# Mutating a nanobody against a DUF2867 domain-containing protein

The target, a DUF2867 domain-containing protein: METVLPGAHYTDTFSRPINETATPEQWARALFGDVPGPGARLIWRGLLGLRLSRGPSAETVAGWRIAERGDDWIRLETTSWFLTANLLVTAADDRLTLSTYLRYDRRIGYLVWPPLSAVHRRLAPGLLRDAKLRP

The starting nanobody, numbered sequentially along its chain: QVQLVESGGGLVQAGGSLRLSCVVSGSISSNSIMGWYRQAPGKQRELVAAILSEDLTYYVDSVKGRFTISKDNAKKTVYLQMNSLKPEDTADYFCNLFKYLNGGGSVWGQGTQVTVSS

The two are predicted to dock like this:
């Protein structure tokens, strides 16, 4: 995998095994939905100020812009006034992988993200566990 | 199956206090977030408070300093302590359980009415 966000100040990666074949976009929608749910609106828009588009679109996942598609990965991006954020969803080698990349565009990012990052790291495995493809 | 039951609503004069309770039946996943929403007549349901962890809570600006969300894991109960109530706090209050970042559905209670008279 190539570097997703040059100059990122925070990165993490979580994965689980999968036994289903689906596109990376299908997996991204299984993780987050077509539109932002209550948790996404609280965390991403409310606490981080990230821009989330409304409504379902072929060009968004849960309000995040689809920036790039590869054969086994999809890259989602958005920004707030103090963060540039990227999510990389990879479905390869019988694993579903979610990677998070943040760059602090303002120093306040060093205050806001660390406590949320602890919550994110505790809850991300459950997010991957709950991702279910639709038939 | 998880069910949520709210209680503690009622009629109170401005400046008063109420404590809402939300009892959870069933198993709560460790990746679940509990929150309180409210809906006034003719308005959209809005998130009022959420508890993301024992040390991290969220409040909408209009209630900061007046409302406190807390939980008691042994009783499987989430509370909303509402102090210094104002008429604009009048609404149906709903407990909600949702998963972290998941786009799927959430679990709602039936709601409890709070009416704040001037």
């Amino acid at each position: 995998m190539e570097t997703v966000l040059p100059g990122a100040h925070y990165t993490d990666t979580f994965s689980r095994p999968i036994n289903e074949t689906a596109t990376p976009e299908q997996w991204a929608r299984a993780l987050f939905g077509d539109v932002p749910g209550p948790g996404a609106r609280l965390i991403w828009r409310g606490l981080l100020g990230l821009r989330l588009s409304r409504g379902p679109s072929a060009e968004t996942v849960a309000g995040w812009r689809i920036a790039e598609r590869g054969d086994d990965w999809i890259r989602l991006e958005t920004t707030s006034w103090f963060l540039t954020a990227n999510l990389l969803v990879t479905a390869a080698d019988d694993r579903l992988t979610l990677s998070t990349y943040l760059r602090y565009d303002r120093r306040i990012g060093y205050l806001v993200w660390p406590p949320l990052s602890a919550v994110h790291r505790r809850l991300a495995p459950g997010l991957l566990r709950d991702a279910k493809l639709r038939p | 199956q998880v069910q949520l039951v709210e209680s503690g609503g009622g009629l109170v004069q401005a400046g008063g206090s109420l404590r809402l309770s939300c009892v959870v039946s069933g198993s709560i996943s460790s990746n679940s977030i509990m929150g309180w929403y409210r809906q006034a007549p003719g308005k959209q349901r809005e998130l009022v408070a959420a508890i993301l962890s024992e040390d991290l809570t969220y409040y909408v600006d209009s209630v900061k300093g007046r409302f406190t969300i807390s939980k008691d894991n042994a009783k499987k109960t989430v509370y909303l302590q509402m102090n210094s109530l104002k008429p604009e706090d009048t609404a149906d209050y709903f407990c909600n359980l949702f998963k972290y970042l998941n786009g799927g559905g959430s679990v709602w209670g039936q709601g409890t009415q709070v009416t704040v008279s001037s």

All structures and outcomes here are computed predictions, not laboratory measurements.

## Round 1: S32Y, L56V, S106D

Q: What do S32Y in CDR1, L56V in CDR2 and S106D in CDR3 do together?

A: Predicted affinity is higher. The binder's L56 touched only target L116, whereas the shorter, branched V56 also meets P115 and V119. Binder position 32 still has no lasting contact, 106 still grazes target P38, and binder N31 loses a hydrogen bond to the target's G126 backbone. Valine may fit its hydrophobic patch better, but no mutation is tested alone. All three are carried forward.

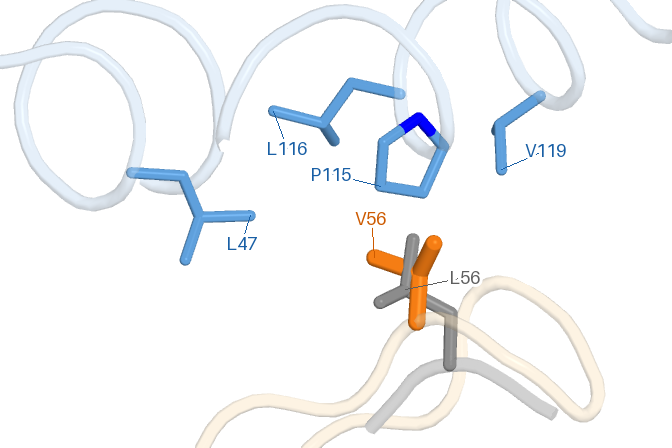
L56V near target L47, P115, L116 and V119, with the old side chain gray, the new one orange and target residues blue. Each close-up shows one of several predicted models, with close polar atoms joined by dashes; a bond that most other predictions lack is treated as absent in the text.

## Round 2: N31M, Y58S, F98W

Q: How does the best design so far respond to N31M in CDR1, Y58S in CDR2 and F98W in CDR3?

A: It becomes much less likely to bind, by the model, and cannot be placed reliably on the target. Previously, binder N31 lay against target L123 and G126, Y58 against L42, and F98 against P38, G39 and L42. Removing one ring and enlarging another might disrupt the fit around L42, though the cause is unresolved. The mutations are dropped.

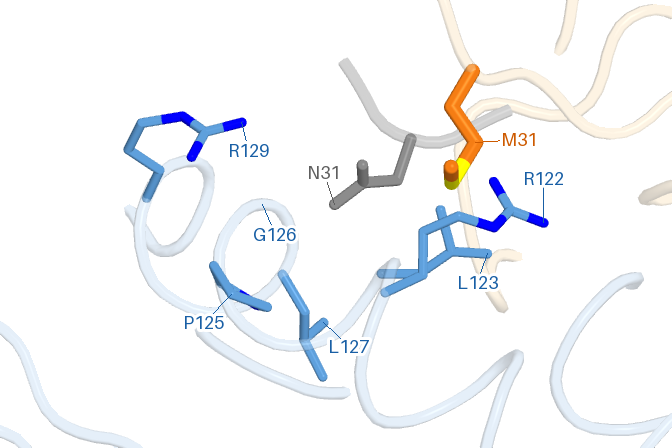
N31M, overlaid on the earlier pose, near target R122, L123, G126 and L127.

## Round 3: L101Q

Q: What happens when glutamine replaces leucine at CDR3 position 101?

A: Predicted affinity is lower. Binder L101 nestled among target F32, A40, I43, W44 and L127, while Q101 only skims the surface nearby. Binder Y100 also loses its hydrogen bond and packing with target H120, and new contacts from binder S30 and L52 do not compensate. A polar amide probably suits this greasy pocket poorly, so leucine stays.

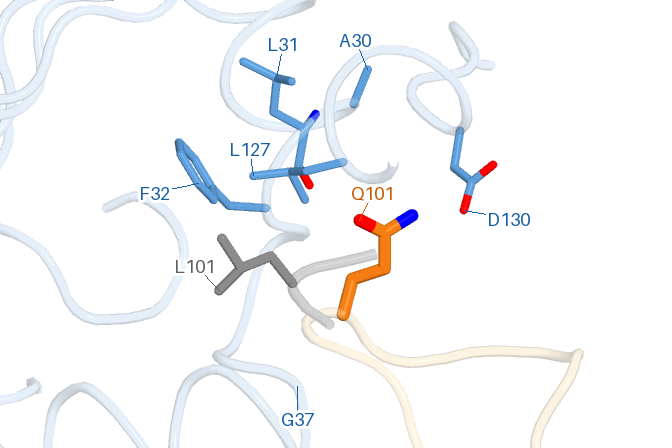
L101Q, with the old binder overlaid on the new pose, near target L31, F32, G37 and L127.

## Round 4: S53D

Q: What does a negative charge at CDR2 position 53 do?

A: S53D is expected to reduce affinity. Binder S53 only brushed target V119 and R122, whereas D53 touches V119 and forms a salt bridge with R122. The added contacts do not explain the loss, though stripping water from a carboxylate beside a valine may cost more than the bridge repays. Serine remains.

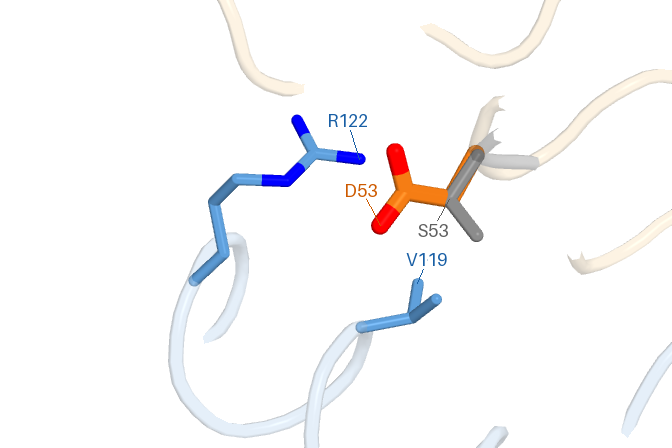
S53D beside target V119 and R122.

## Round 5: L52F

Q: How does an aromatic ring fare at CDR2 position 52?

A: With L52F, predicted affinity is much lower. Binder L52 rested on target I43 and V119, with a backbone hydrogen bond to R122. F52 keeps that packing and adds target L42 and L47, but the hydrogen bond disappears. The larger ring may push the loop out of position despite touching more. It is not kept.

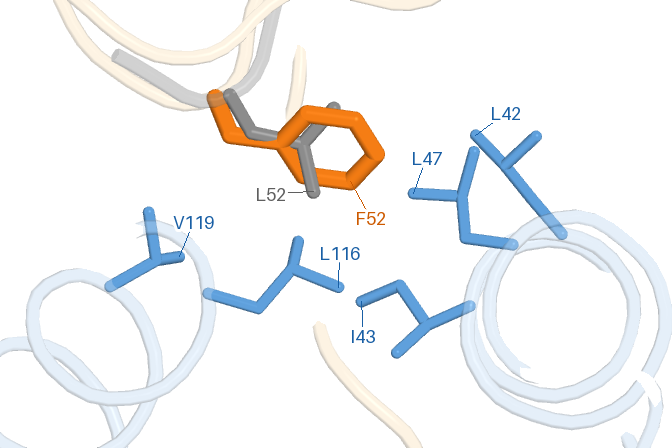
L52F among target L42, I43, L47, L116 and V119.

## Round 6: N31M, Y100V, L101F

Q: What follows from pairing N31M in CDR1 with Y100V and L101F in CDR3?

A: The variant is less likely to bind, by the model. Binder M31 adds target L127 to the contacts N31 made. V100 gains a backbone hydrogen bond with target A40 but gives up the tyrosine's packing and hydrogen bond with H120. F101 occupies the leucine's pocket without meeting target I43. These CDR3 losses may matter, but their effects cannot be separated. The set is discarded.

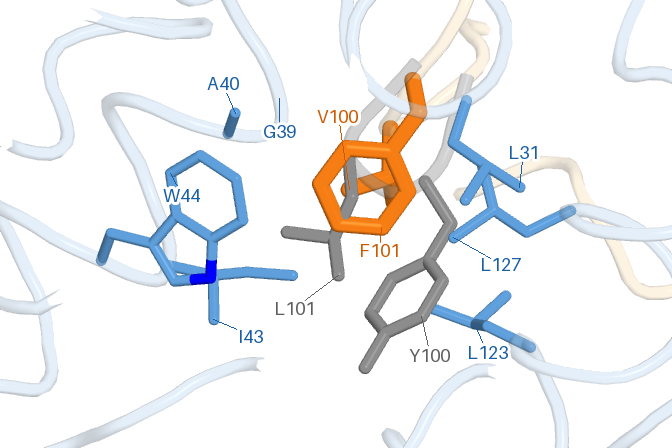
L101F and Y100V near target A40, I43, W44, L123 and L127.

## Round 7: N31S, L52N, Y58I

Q: What is the effect of N31S in CDR1 with L52N and Y58I in CDR2?

A: Predicted affinity falls sharply, and the model finds no dependable binding arrangement. The original binder residues covered target L123 and G126 (N31), I43 and V119 (L52), and L42 (Y58). A polar asparagine on leucine's hydrophobic spot is one plausible cause, though untested alone. The best design so far stands.

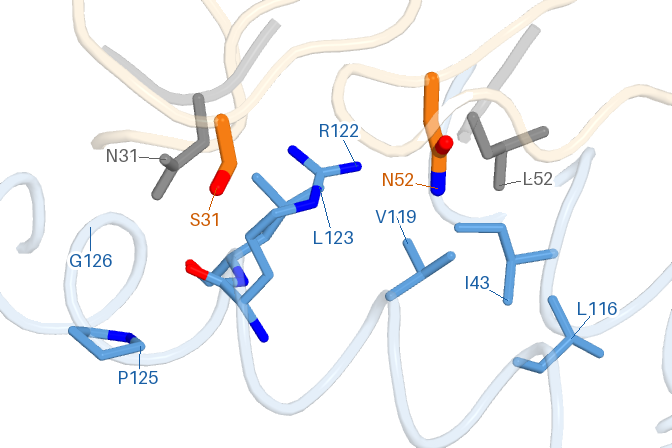
L52N and N31S, overlaid on the earlier pose, near target I43, V119, R122, L123 and G126.

## Round 8: Y58D

Q: What happens with aspartate in place of CDR2's Y58?

A: The mutation is expected to reduce affinity. Binder Y58 leaned on target L42, and D58 touches both L42 and L47. A charge gains little from leucine neighbours, and the tyrosine ring probably covers them better. Tyrosine is retained.

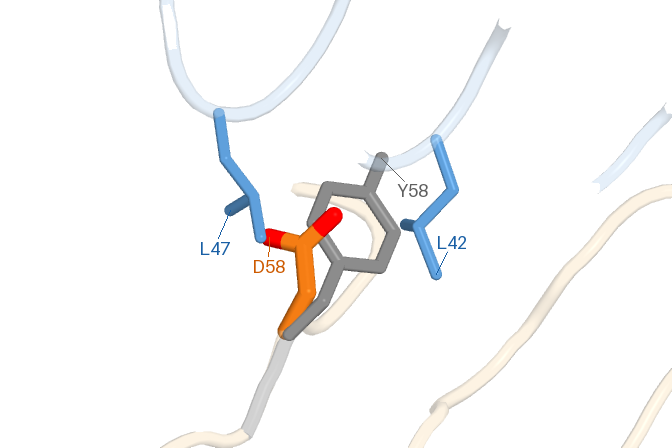
Y58D beside target L42 and L47.

## Round 9: S30L, A50P, V56A

Q: How do S30L in CDR1 and A50P and V56A in CDR2 combine?

A: Predicted affinity is about the same. Binder position 30 trades a glancing touch on target D130 for one on L123. P50 sits more firmly against target L42 than alanine did, while A56 loses most of valine's packing, only grazing V119. Binder L101 also slips off target F32 and A40. Gains and losses may cancel, and nothing is carried forward.

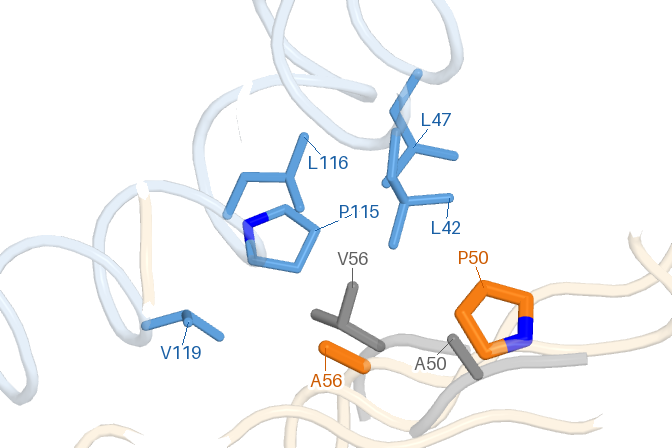
V56A and A50P near target L42, L47, P115, L116 and V119.

## Round 10: S53L

Q: What does leucine do at CDR2 position 53?

A: S53L is expected to enhance affinity. Where serine made only faint contact, binder L53 lies against target V119 and R122. Binder I33 now meets target L123, E54 forms a salt bridge with R122, and Y58 shifts from L42 to L116, although L52 loses its backbone hydrogen bond and L101 its contact with F32. Given the aspartate result, this spot seems to prefer a nonpolar group, which can rest along arginine's carbon chain. L53 is carried forward.

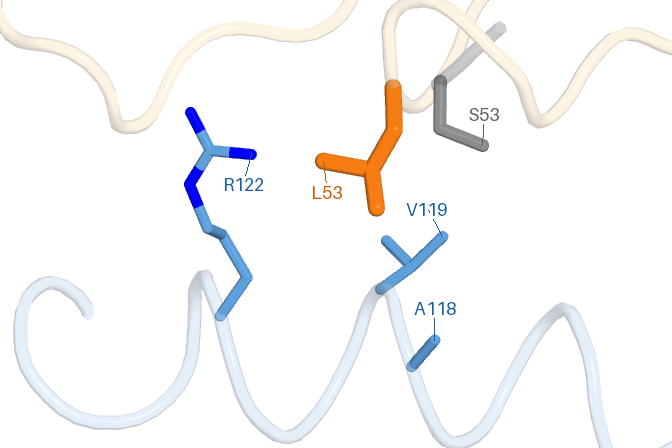
S53L beside target A118, V119 and R122.

## Round 11: E54N, Y58L, G103L

Q: How does the best design so far take E54N and Y58L in CDR2 with G103L in CDR3?

A: Its predicted affinity is far lower. Binder N54 loses the salt bridge to target R122, and L58 touches target L42 and L47 in place of L47 and L116. Binder L103 contacts target G33 but lacks glycine's backbone hydrogen bond with F32. Any of these changes could contribute, and all are dropped.

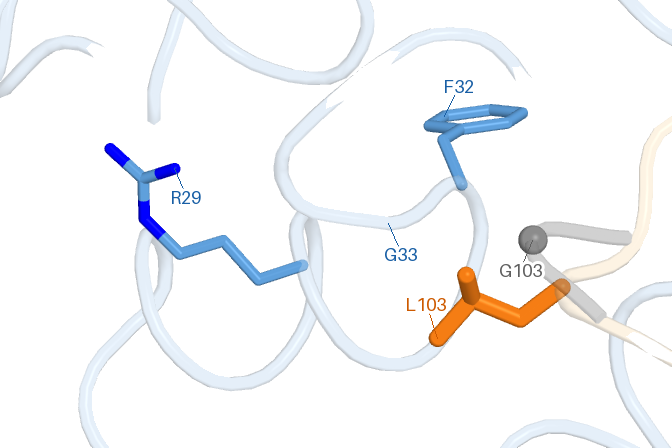
G103L near target R29, F32 and G33.

## Round 12: A50L

Q: What comes of enlarging CDR2's A50 to leucine?

A: The nanobody is more likely to bind, by the model. Alanine scarcely reached target L42, whereas binder L50 settles against it, probably filling a hydrophobic gap. Binder L53 gains target A118, L101 regains F32, and F98 exchanges P38 for I43. L50 joins the best design so far.

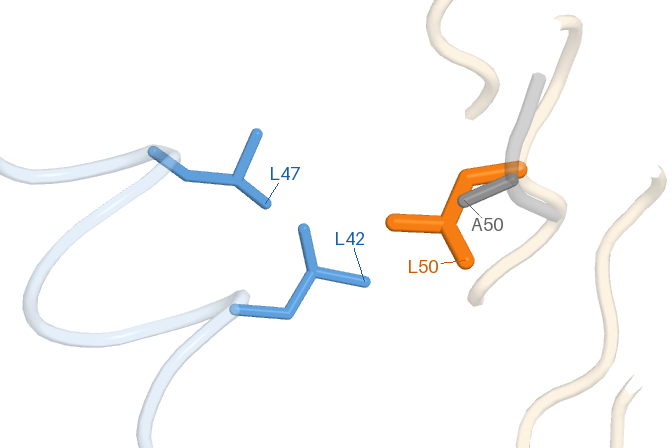
A50L beside target L42 and L47.

## Round 13: L53S, N102F, D106S

Q: What results from reverting L53S in CDR2 and D106S in CDR3 while adding N102F in CDR3?

A: Together they are expected to reduce affinity greatly. Binder S53 gives up leucine's hold on target A118, V119 and R122, and S106 loosens from P38. Binder N102 had lightly touched the area around target F32, but F102 reaches W44, L87 and H120. Meanwhile binder Y100 loses target I43, and L101 loses F32 and A40. Undoing S53L probably hurts, and the ring may also displace CDR3. The variant is set aside.

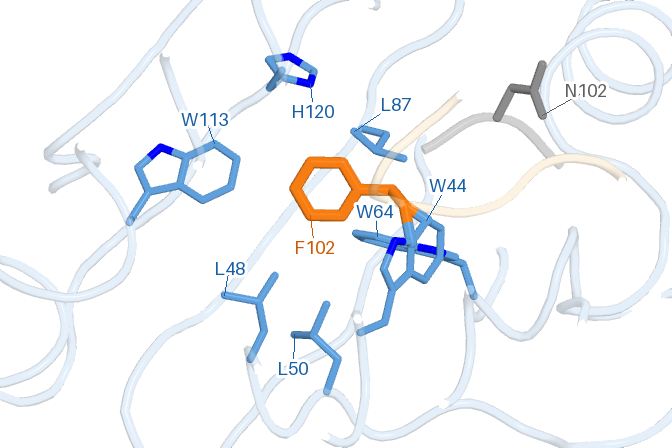
N102F, with the old binder overlaid on the new pose, near target W44, L87 and H120.

## Round 14: L52Y, F98T, G103N

Q: What about L52Y in CDR2 with F98T and G103N in CDR3?

A: Predicted affinity is much lower. Binder Y52 adds target I43 to its V119 contact. T98 makes a hydrogen bond to the target's G39 backbone but abandons the ring's packing with G39, L42 and I43. N103 touches target F32 and G33 without the earlier backbone hydrogen bond. The results resemble earlier losses involving these positions, but isolate no cause. None of the mutations is kept.

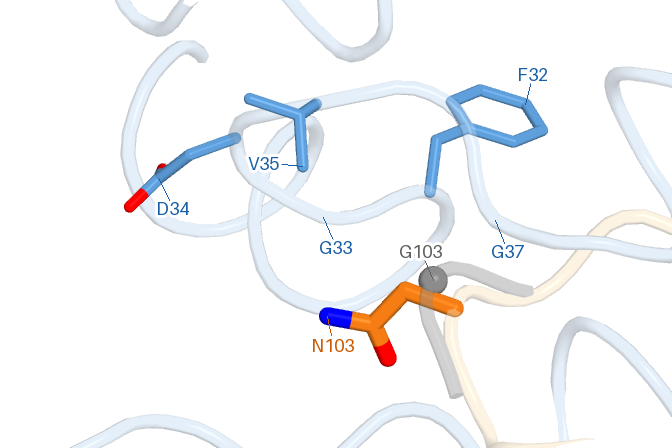
G103N near target F32, G33, D34, V35 and G37.

## Round 15: N102D

Q: How does aspartate compare with asparagine at CDR3 position 102?

A: N102D leaves predicted affinity essentially unchanged. Both similarly shaped side chains only brush target L31, F32, G37, A40 and L127, which may be why the charge is tolerated. Binder N31 loses its hydrogen bond to target D130, and L101 its contact with L127, at no evident cost. Asparagine stays.

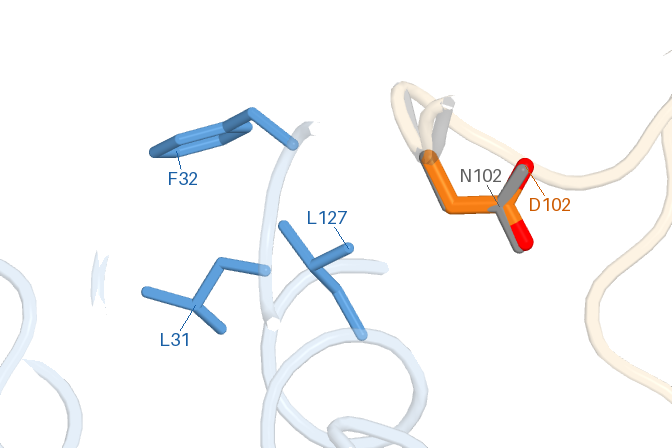
N102D near target L31, F32 and L127.

## Round 16: L50D

Q: And what does aspartate do at CDR2 position 50?

A: L50D makes the design far less likely to bind, by the model, leaving no trustworthy pose to inspect. Binder L50 had rested against target L42. Alanine, proline and leucine were all accommodated here, so burying a charge is the likely problem. Leucine is kept.

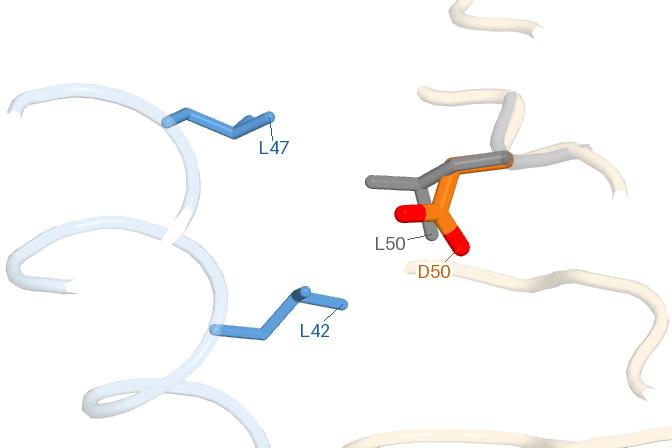
L50D, overlaid on the earlier pose, near target L42 and L47.

## The resulting design

The best design overall comes from round 12 and carries S32Y, A50L, S53L, L56V and S106D. Its predicted affinity is much higher than the starting nanobody's, and its interface is modelled with confidence.

Its sequence: QVQLVESGGGLVQAGGSLRLSCVVSGSISSNYIMGWYRQAPGKQRELVALILLEDVTYYVDSVKGRFTISKDNAKKTVYLQMNSLKPEDTADYFCNLFKYLNGGGDVWGQGTQVTVSS

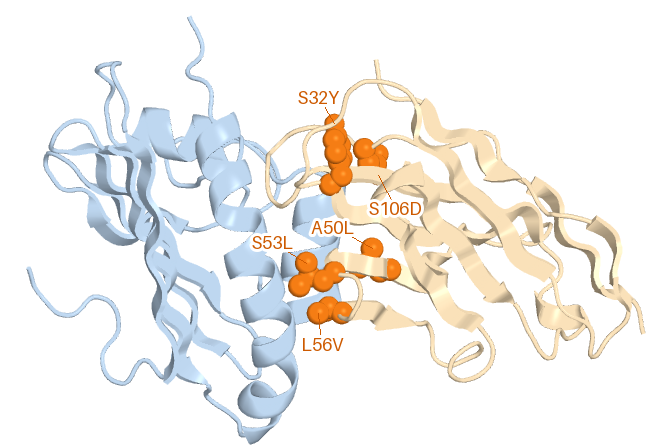
The final complex, with the target pale blue, the binder pale orange and side chains that differ from the start as orange spheres.

## What this target wants from a binder

The predictions favor well-fitted hydrophobic side chains on a largely helical surface. In CDR2, that means leucine at 50 against target L42 and at 53 against A118, V119 and R122, each supported by a single mutation. Binder L52 and V56 adjoin target V119, while the Y58 ring covers target L47 and L116.

In CDR3, they favor keeping L101 in the pocket formed by target F32, A40, I43, W44 and L127. Binder F98 covers target G39, L42 and I43, Y100 hydrogen-bonds to H120, and G103 pairs with the F32 backbone, though these three were changed only in combinations. Binder N31 and K99, never tested alone, supply a hydrogen bond and a salt bridge to target D130.

The predictions disfavor aspartate at binder positions 50, 53 and 58, glutamine at 101 and phenylalanine at 52. An extra contact, even a salt bridge, is no guarantee of higher predicted affinity when the side chain's size or polarity suits its surroundings poorly.